Recognition of ribosome maturation factor RimM by a helical minibinder

A lone tryptophan near the end of the target chain marked one edge of the binding site on ribosome maturation factor RimM from Bacillota. From there the site ran across aliphatic side chains and a proline-glycine-alanine loop to a region rich in basic residues. The starting binder was an 83-residue protein with two helices joined by an acidic loop.

Target sequence: MDRNELITIGVIVAPHGVRGDLRIMPQTDFPDRFLTMDACYIDGKEYHITSARYHKQFILATFKEVPDRNAAELMARKEIQVPRDELVELPEGRYYIFDIIGLTVEDTKGNVLGTVSDVLQPGANDVYVVKQEGQPDLLLPVLEHVILDIDIEGGKIIADPPEWI

Starting binder: SKLEKELMELQIYLADTIKRYNQYKSFYKDLEDEDDDDEDENEADIQEEMEFIAKRMKQYEQLIVFYKREIKETKEAIKEENQ

Backbone model:
């Protein structure tokens, strides 16, 4: 189910062990919430937490839908999201990460720069990661002078990449 | 002004990025120390986790450089506007 109010609270880093545990890196000021919550969203689908515990700064968790290591391997690098605690509409111009991943990125002259492979969320400003053939990934902070247009239906983003020197 | 608002936002973005970078650095260090506490740990899994985190740290280093440059340029633009 697509929700306008999902926020990221952690990243699945890797499987842990052979029983389907997942190592989660918290990205919330309140990581203890992982120990008491019973459900979350991954790729827009609801998942149910069956156990959670700290291991140093990481959370080790199991999910009903992830019963073994093979299933856990499919979950690596995915973001764990929850609805906002407050009933607030998604701010204008916000996009779900899964709608952005896969879009073609062009510059203002129509040259194809690559495809969005990931979205970084360090805080208040998202950053699109663009995979380029035969070149290092290109980072595009979502700023007014960098991301000029986002066309979900047309499958493309128009950008003016910063100079990376 | 619009430039002054942009400067404030960039300073927030820089601070956010530095905080996240330091968190990734801390997680990386925890993974380096894993072999003394958990018999279920697979060495290949740990190496893959460390590589993921290292890639993120490099990306955040690039962003820190970028935001610092944007801040400098925005401060210069504000000075020119106020002349």
């Amino acid at each position: 189910m697509d929700r306008n109010e999902l926020i990221t609270i952690g990243v699945i880093v890797a499987p842990h062990g052979v029983r389907g545990d997942l190592r989660i890196m918290p990205q919330t000021d309140f990581p203890d919430r992982f120990l008491t919550m019973d459900a979350c969203y991954i790729d827009g689908k609801e998942y149910h937490i069956t156990s959670a515990r700290y291991h140093k700064q990481f959370i080790l968790a199991t999910f009903k839908e992830v019963p073994d290591r093979n299933a856990a391997e499919l979950m690596a690098r995915k973001e764990i999201q929850v609805p906002r605690d407050e009933l607030v509409e998604l701010p204008e111009g916000r996009y779900y990460i899964f709608d952005i991943i896969g879009l073609t990125v062009e510059d203002t002259k129509g040259n194809v720069l690559g495809t969005v492979s990931d979205v970084l969320q360090p805080g208040a400003n998202d950053v699109y990661v663009v995979k380029q053939e035969g070149q290092p990934d290109l980072l595009l902070p979502v700023l007014e002078h960098v991301i000029l247009d986002i066309d979900i239906e047309g499958g493309k983003i128009i950008a003016d990449p910063p100079e990376w020197i | 002004s619009k430039l002054e608002k942009e400067l404030m936002e960039l300073q927030i973005y820089l601070a956010d990025t530095i905080k996240r970078y330091n968190q990734y650095k801390s997680f990386y260090k925890d993974l380096e120390d894993e072999d003394d506490d958990d018999e279920d740990e697979n060495e290949a899994d740990i190496q893959e986790e460390m590589e993921f985190i290292a890639k993120r740290m490099k990306q955040y280093e690039q962003l820190i450089v970028f935001y610092k440059r944007e801040i400098k340029e925005t401060k210069e633009a504000i000075k020119e506007e106020n002349q």

None of these binders was made or assayed, and all structures and effects on binding were computed. Each step applied several edits to the parent, the best binder up to that point. Edited residues always belong to the binder, and their partners on RimM are marked as target residues.

1. The first step combined Tyr24→Ile + Glu34→Met + Asp40→Arg. Tyr24 had lain against target Met25 and hydrogen-bonded to target Gln27, while Glu34 and Asp40 formed salt bridges with target Arg23 and Arg19, respectively. Predicted affinity was essentially unchanged, and the parent was kept. Ile24 and Arg40 made little contact, but Met34 spread over target Arg23, His55, Lys56 and Phe58, perhaps repaying the lost polar bonds with packing.

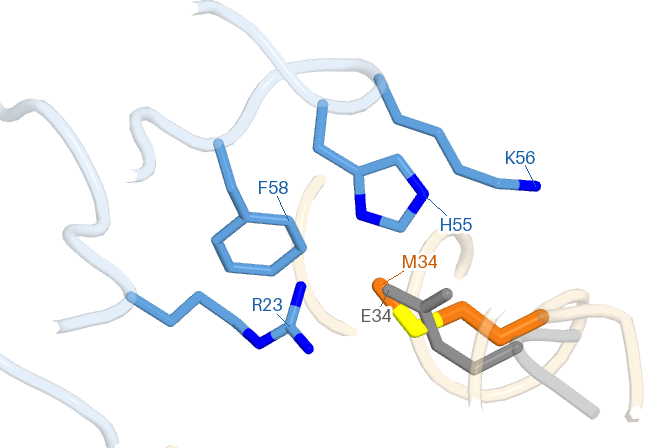
Glu34→Met beside target Arg23, His55, Lys56 and Phe58, with the old side chain in gray, the new one in orange and target residues in blue. Only one of the repeated predictions is pictured each time, with dashes for its possible hydrogen bonds; only those that persist from model to model count as bonds in the text.

2. Gln59→Glu + Tyr60→Phe + Tyr67→Met altered the second helix. Gln59 had touched target Leu120 and Leu139, Tyr60 had covered target Leu120 and Pro122, and Tyr67 had hydrogen-bonded to target Asn125. Predicted binding was far weaker. The binder could not be placed reliably, so no contacts explained the loss, although a new charge beside two leucines and the removal of both hydroxyls were plausible costs.

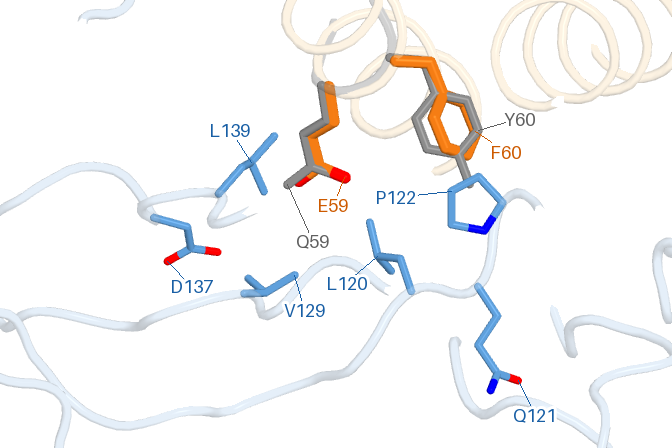
Gln59→Glu and Tyr60→Phe near target Leu120, Pro122 and Leu139.

3. Next came Glu41→Arg + Phe66→Ile + Tyr67→Phe. Glu41, in the loop, had paired with target Arg23; Phe66 had nestled among target Pro141, Leu143, Pro162 and Trp164; and Tyr67 had bonded to target Asn125. Predicted affinity fell. Ile66 and Phe67 each reached only target Pro141, and Arg41 brought a positive charge close to target Arg23. Thinner packing, the missing hydrogen bond and repulsion could each have contributed.

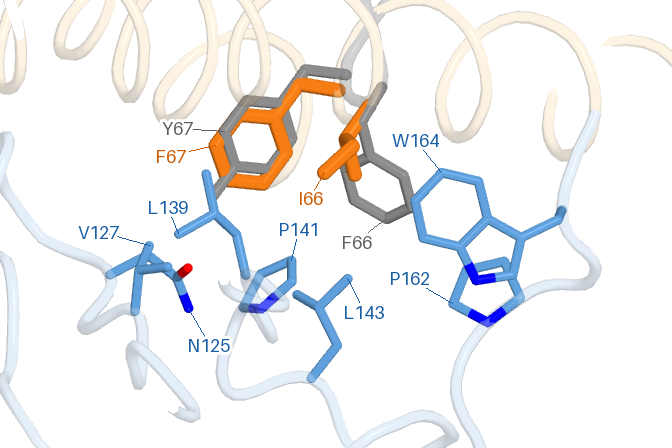
Phe66→Ile and Tyr67→Phe with target Asn125, Pro141, Leu143 and Trp164.

4. This step made Tyr13→Ser + Lys19→Arg + Asp30→Ser + Gln59→Leu. Tyr13 had rested on target Ala124, Asn125 and Leu143, and Lys19 had grazed target Asp29. Asp30 had engaged target Lys56 and Gln57, and Gln59 target Leu120 and Leu139. By the model, the variant was much less likely to bind. Arg19 paired with target Asp29 and Leu59 kept both leucine contacts, but the serines scarcely reached their partners, and binder Tyr67 lost its hydrogen bond. The shortened side chains were the likelier cause.

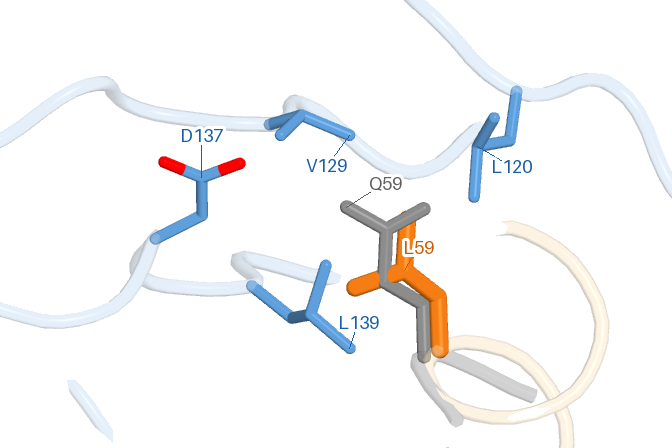
Gln59→Leu beside target Leu120 and Leu139.

5. Before Ile12→Tyr + Asp40→Ser + Phe52→Tyr, Ile12 had brushed target Ala124, Asp40 had paired with target Arg19, and Phe52 had leaned on target Val11 and Arg77. Predicted affinity fell steeply. Tyr12 settled against target Ala124, Tyr52 added target Val13, and Ser40 lost the salt bridge. That bridge had also vanished in step 1 without net harm, so the contacts left so large a fall unexplained.

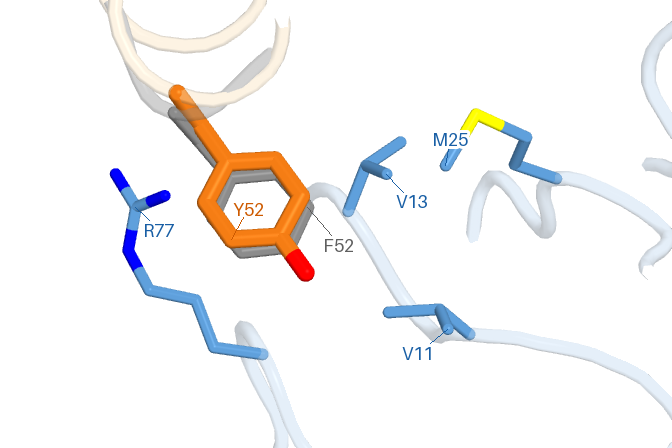
Phe52→Tyr among target Val11, Val13, Met25 and Arg77.

6. Thr17→Asn + Arg20→Val + Asp30→Glu changed the first helix. Thr17 had only skimmed target Pro122, Arg20 had lain against it, and Asp30 had contacted target Lys56 and hydrogen-bonded to target Gln57. Predicted binding was stronger, and this design became the parent. Asn17 and Val20 both met the proline, while the longer Glu30 lay along target Lys56 and Phe58. A closer fit around the nonpolar proline ring may have helped, although no edit was tested alone.

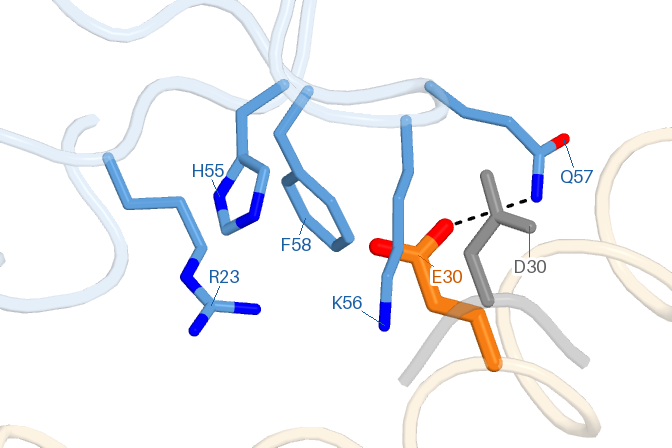
Asp30→Glu near target Lys56, Gln57 and Phe58.

7. The new parent received Ser26→Ile + Asp40→Tyr + Glu41→Leu. Ser26 had hydrogen-bonded to target Gln57, whereas the two loop acids by now had no lasting partners. Predicted affinity hardly moved, and the edits were not kept. Ile26 gave up the hydrogen bond, Tyr40 reached target His16 and Gly17, and Leu41 made only glancing contact. The changes either cancelled or mattered little.

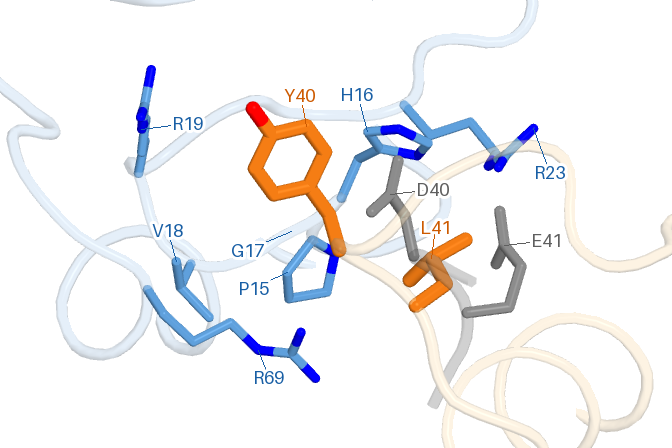
Asp40→Tyr and Glu41→Leu near target His16, Gly17, Arg19 and Arg23.

8. In Asp16→Tyr + Glu30→Ala + Phe66→Leu, the aspartate had sat on target Pro122 and Gly123 and bonded to the backbone of target Ala124. Glu30 had touched target Lys56 and Phe58, and Phe66 the patch around target Trp164. The result was far weaker predicted binding. Tyr16 still covered the loop but lacked the backbone bond, Ala30 lost its packing, and Leu66 no longer reached target Leu143. Any of these losses could have mattered.

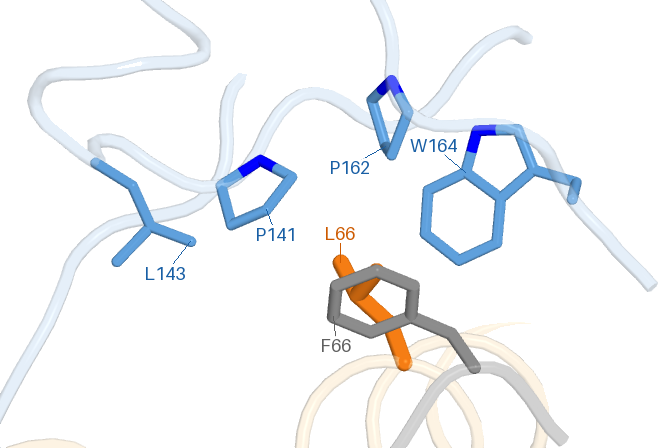
Phe66→Leu among target Pro141, Leu143, Pro162 and Trp164.

9. Phe27→Asn + Gln59→Ile + Arg69→His followed. Phe27 had lain on target Gln57 and Phe58, Gln59 had touched target Leu139, and binder Arg69 had bonded to the backbone of target Glu163. Together the edits were expected to reduce affinity. Ile59 held its contact, but Asn27 and His69 found no stable partners, the binder shifted, and its Lys55 parted from target Asp137. Losing a hold on each helix probably loosened the fit.

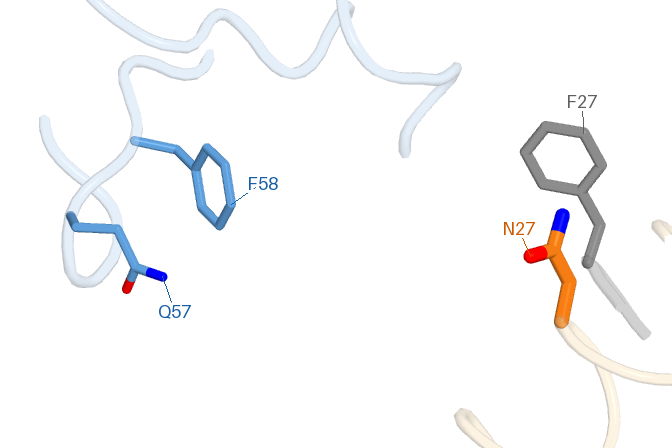
Phe27→Asn beside target Gln57 and Phe58.

10. The next set was Asp16→Glu + Asp40→Leu + Glu48→Asp + Leu63→Ala. Asp16 had held the target's Pro122–Ala124 loop, Asp40 had been free, Glu48 had grazed target Arg77, and Leu63 had pressed on target Val127 and Leu139. Predicted affinity fell sharply. Glu16 preserved the backbone bond but left the proline, positions 40 and 48 gained nothing, and Ala63 fell short of both partners. Lost hydrophobic packing at position 63 seemed a likely contributor.

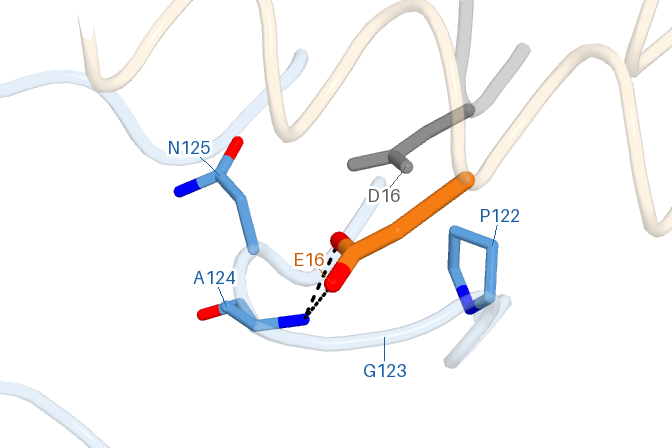
Asp16→Glu against target Pro122, Gly123, Ala124 and Asn125.

11. Glu49→Met + Tyr60→Thr + Tyr67→Met replaced an acid that touched target Val13, a ring that covered target Leu120 and Pro122, and the partner of target Asn125. The model made this variant less likely to bind. Met49 extended over target Val13, Ala14 and Arg23, but neither Thr60 nor Met67 stayed in contact. The added packing apparently could not make up for the two tyrosines.

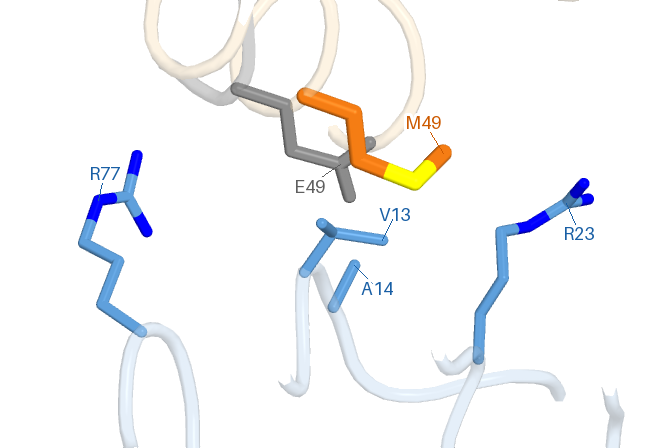
Glu49→Met near target Val13, Ala14 and Arg23.

12. Asp16→Ser + Glu49→Lys + Tyr67→Leu involved the residues that hydrogen-bonded to target Ala124 and Asn125, along with the acid on target Val13. A large fall in predicted affinity followed. Ser16 and Leu67 made neither bond, Lys49 lay close to the like charge of target Arg23, and the binder moved. Repulsion and a weaker grip on the target loop probably outweighed new hydrogen bonds elsewhere, including one from binder Asn17 to target Asn125.

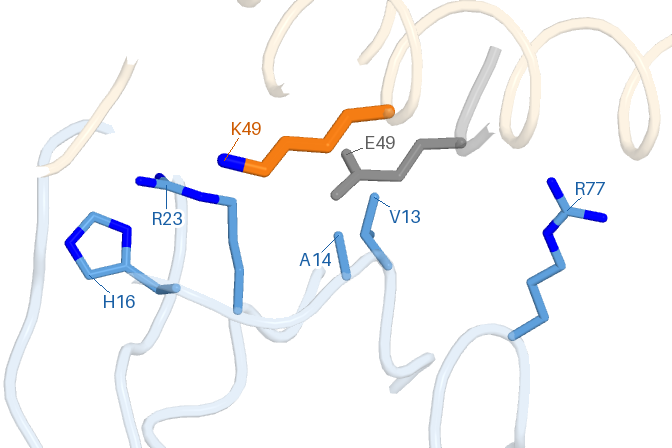
Glu49→Lys with target Val13, Ala14, Arg23 and Arg77.

13. Gln23→Asp + Phe27→Val + Phe52→Tyr came next. Gln23 had lacked a regular partner, Phe27 had rested on target Gln57 and Phe58, and Phe52 had only brushed target Met25 and Gln27. Predicted affinity rose, and all three edits were carried forward. Asp23 formed a salt bridge with target Lys56 and touched target Phe58, Val27 met target Arg23, and Tyr52 reached target Val13. Binder Val20 and Tyr24 took over the former partners of Phe27. Since Tyr52 had also appeared in the much weaker design of step 5, the gain may have come from this repacking of the first helix, or depended on the combination.

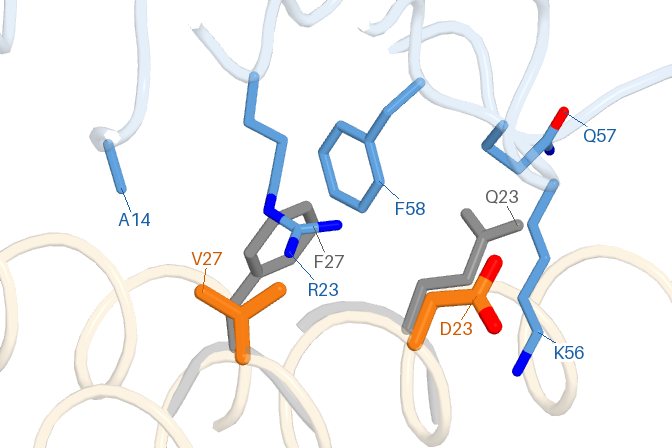
Phe27→Val and Gln23→Asp near target Arg23, Lys56, Gln57 and Phe58, with the old binder laid onto the new pose.

14. This parent was given Glu34→Gln + Glu48→Arg + Leu63→Gln. Its Glu34 and Glu48 had paired with target Arg69 and Arg77, respectively, and Leu63 still sat on target Val127 and Leu139. Predicted binding was weaker. Both salt bridges disappeared, and Arg48 faced a like charge. Gln63 kept its neighbours but offered a polar amide to a hydrophobic surface, which may have added to the electrostatic cost.

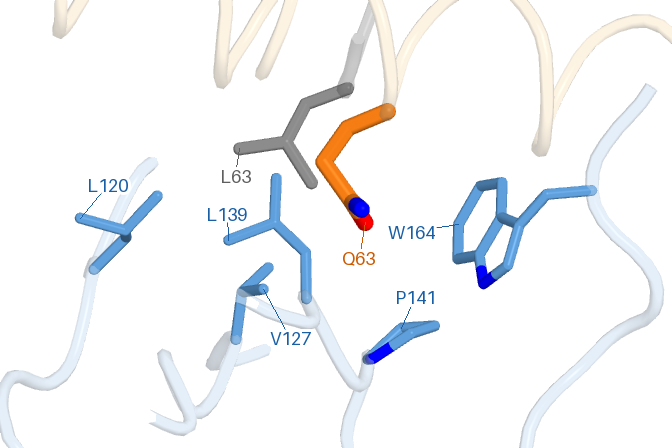
Leu63→Gln among target Val127, Leu139 and Trp164.

15. In Tyr13→Phe + Asp45→Leu + Leu63→Ala, the tyrosine had covered target Ala124, Asn125 and Leu143, the aspartate had skimmed target Glu73 and Arg77, and the leucine had met target Val127 and Leu139. The edits were expected to reduce affinity greatly. Phe13 retained the ring's contacts and Leu45 added little, while Ala63 again lost its packing, and salt bridges to target Lys56 and Asp137 broke. The parallel with step 10 pointed to Ala63 without isolating it.

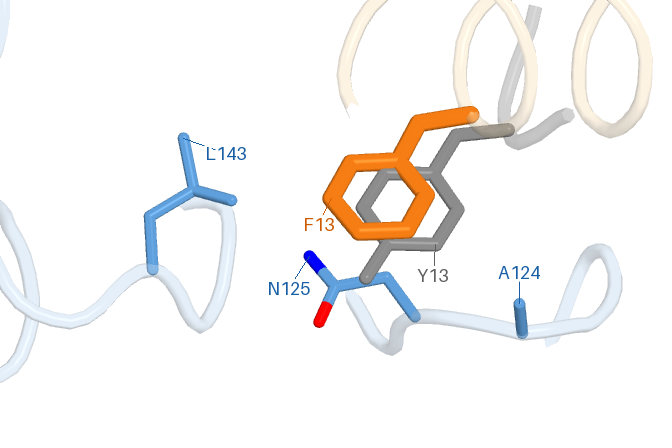
Tyr13→Phe beside target Ala124, Asn125 and Leu143.

16. Lys2→Tyr + Glu41→Val + Asp45→Ile + Glu49→Ala replaced four charged residues. Lys2 and Glu41 had made no sustained contact, Asp45 had grazed target Glu73 and Arg77, and Glu49 had touched target Ala76. By the model, the variant was more likely to bind, and it became the parent. Ile45 settled on target Glu73 and Ala76, Val41 and Ala49 made light contact, and Tyr2 made none. Binder Asp23 traded its salt bridge for a hydrogen bond to target Gln57. New packing and the removal of unpaired acids near target Glu73 were plausible reasons.

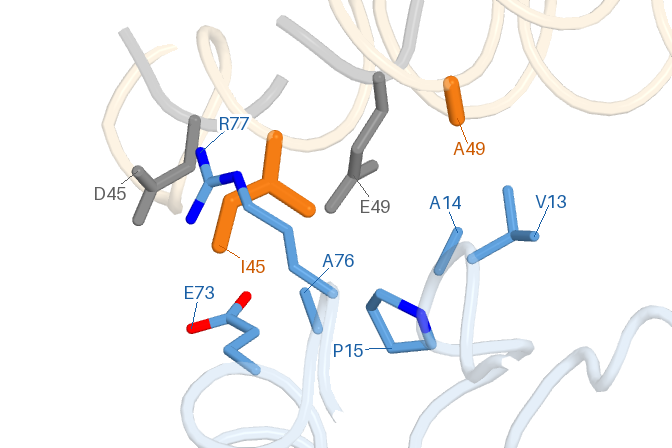
Glu49→Ala and Asp45→Ile with target Val13, Ala14, Glu73 and Ala76.

The best design overall combined the edits of steps 6, 13 and 16. Its interface was modelled with confidence, and its predicted binding was far stronger than that of the starting binder.

Final binder: SYLEKELMELQIYLADNIKVYNDYKSVYKELEDEDDDDEDVNEAIIQEAMEYIAKRMKQYEQLIVFYKREIKETKEAIKEENQ

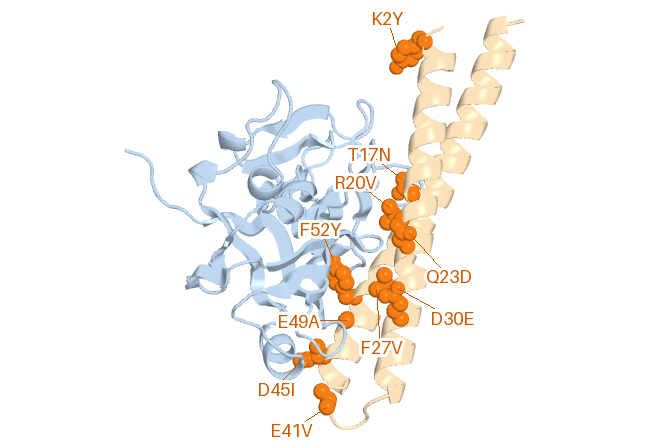
The whole final complex, with the target in pale blue, the binder in pale orange and the side chains that differ from the start as orange spheres.

The predictions favored preserving the binder's original core, although grouped edits made each assignment an inference. Large hydrophobic side chains suited the target's nonpolar surface: Leu63 on target Val127 and Leu139, and aromatic Phe66 beside target Trp164. Around the target's Pro122–Asn125 loop, the favored binder residues were Tyr13 and Tyr60 for packing, Asp16 and Tyr67 for hydrogen bonds, and compact Asn17 and Val20 against the proline.

Elsewhere the predictions favored acids with polar partners, namely binder Asp23, Glu30, Glu34 and Glu48 facing target Gln57, Arg23, Arg69 and Arg77, respectively. Between them, binder Val27, Ile45 and Tyr52 supplied packing, while loop positions 40 and 41 appeared comparatively tolerant. The modelled results argued against shrinking the core side chains, removing their hydrogen-bonding groups, making position 63 polar, or placing positive charges beside the target's arginines.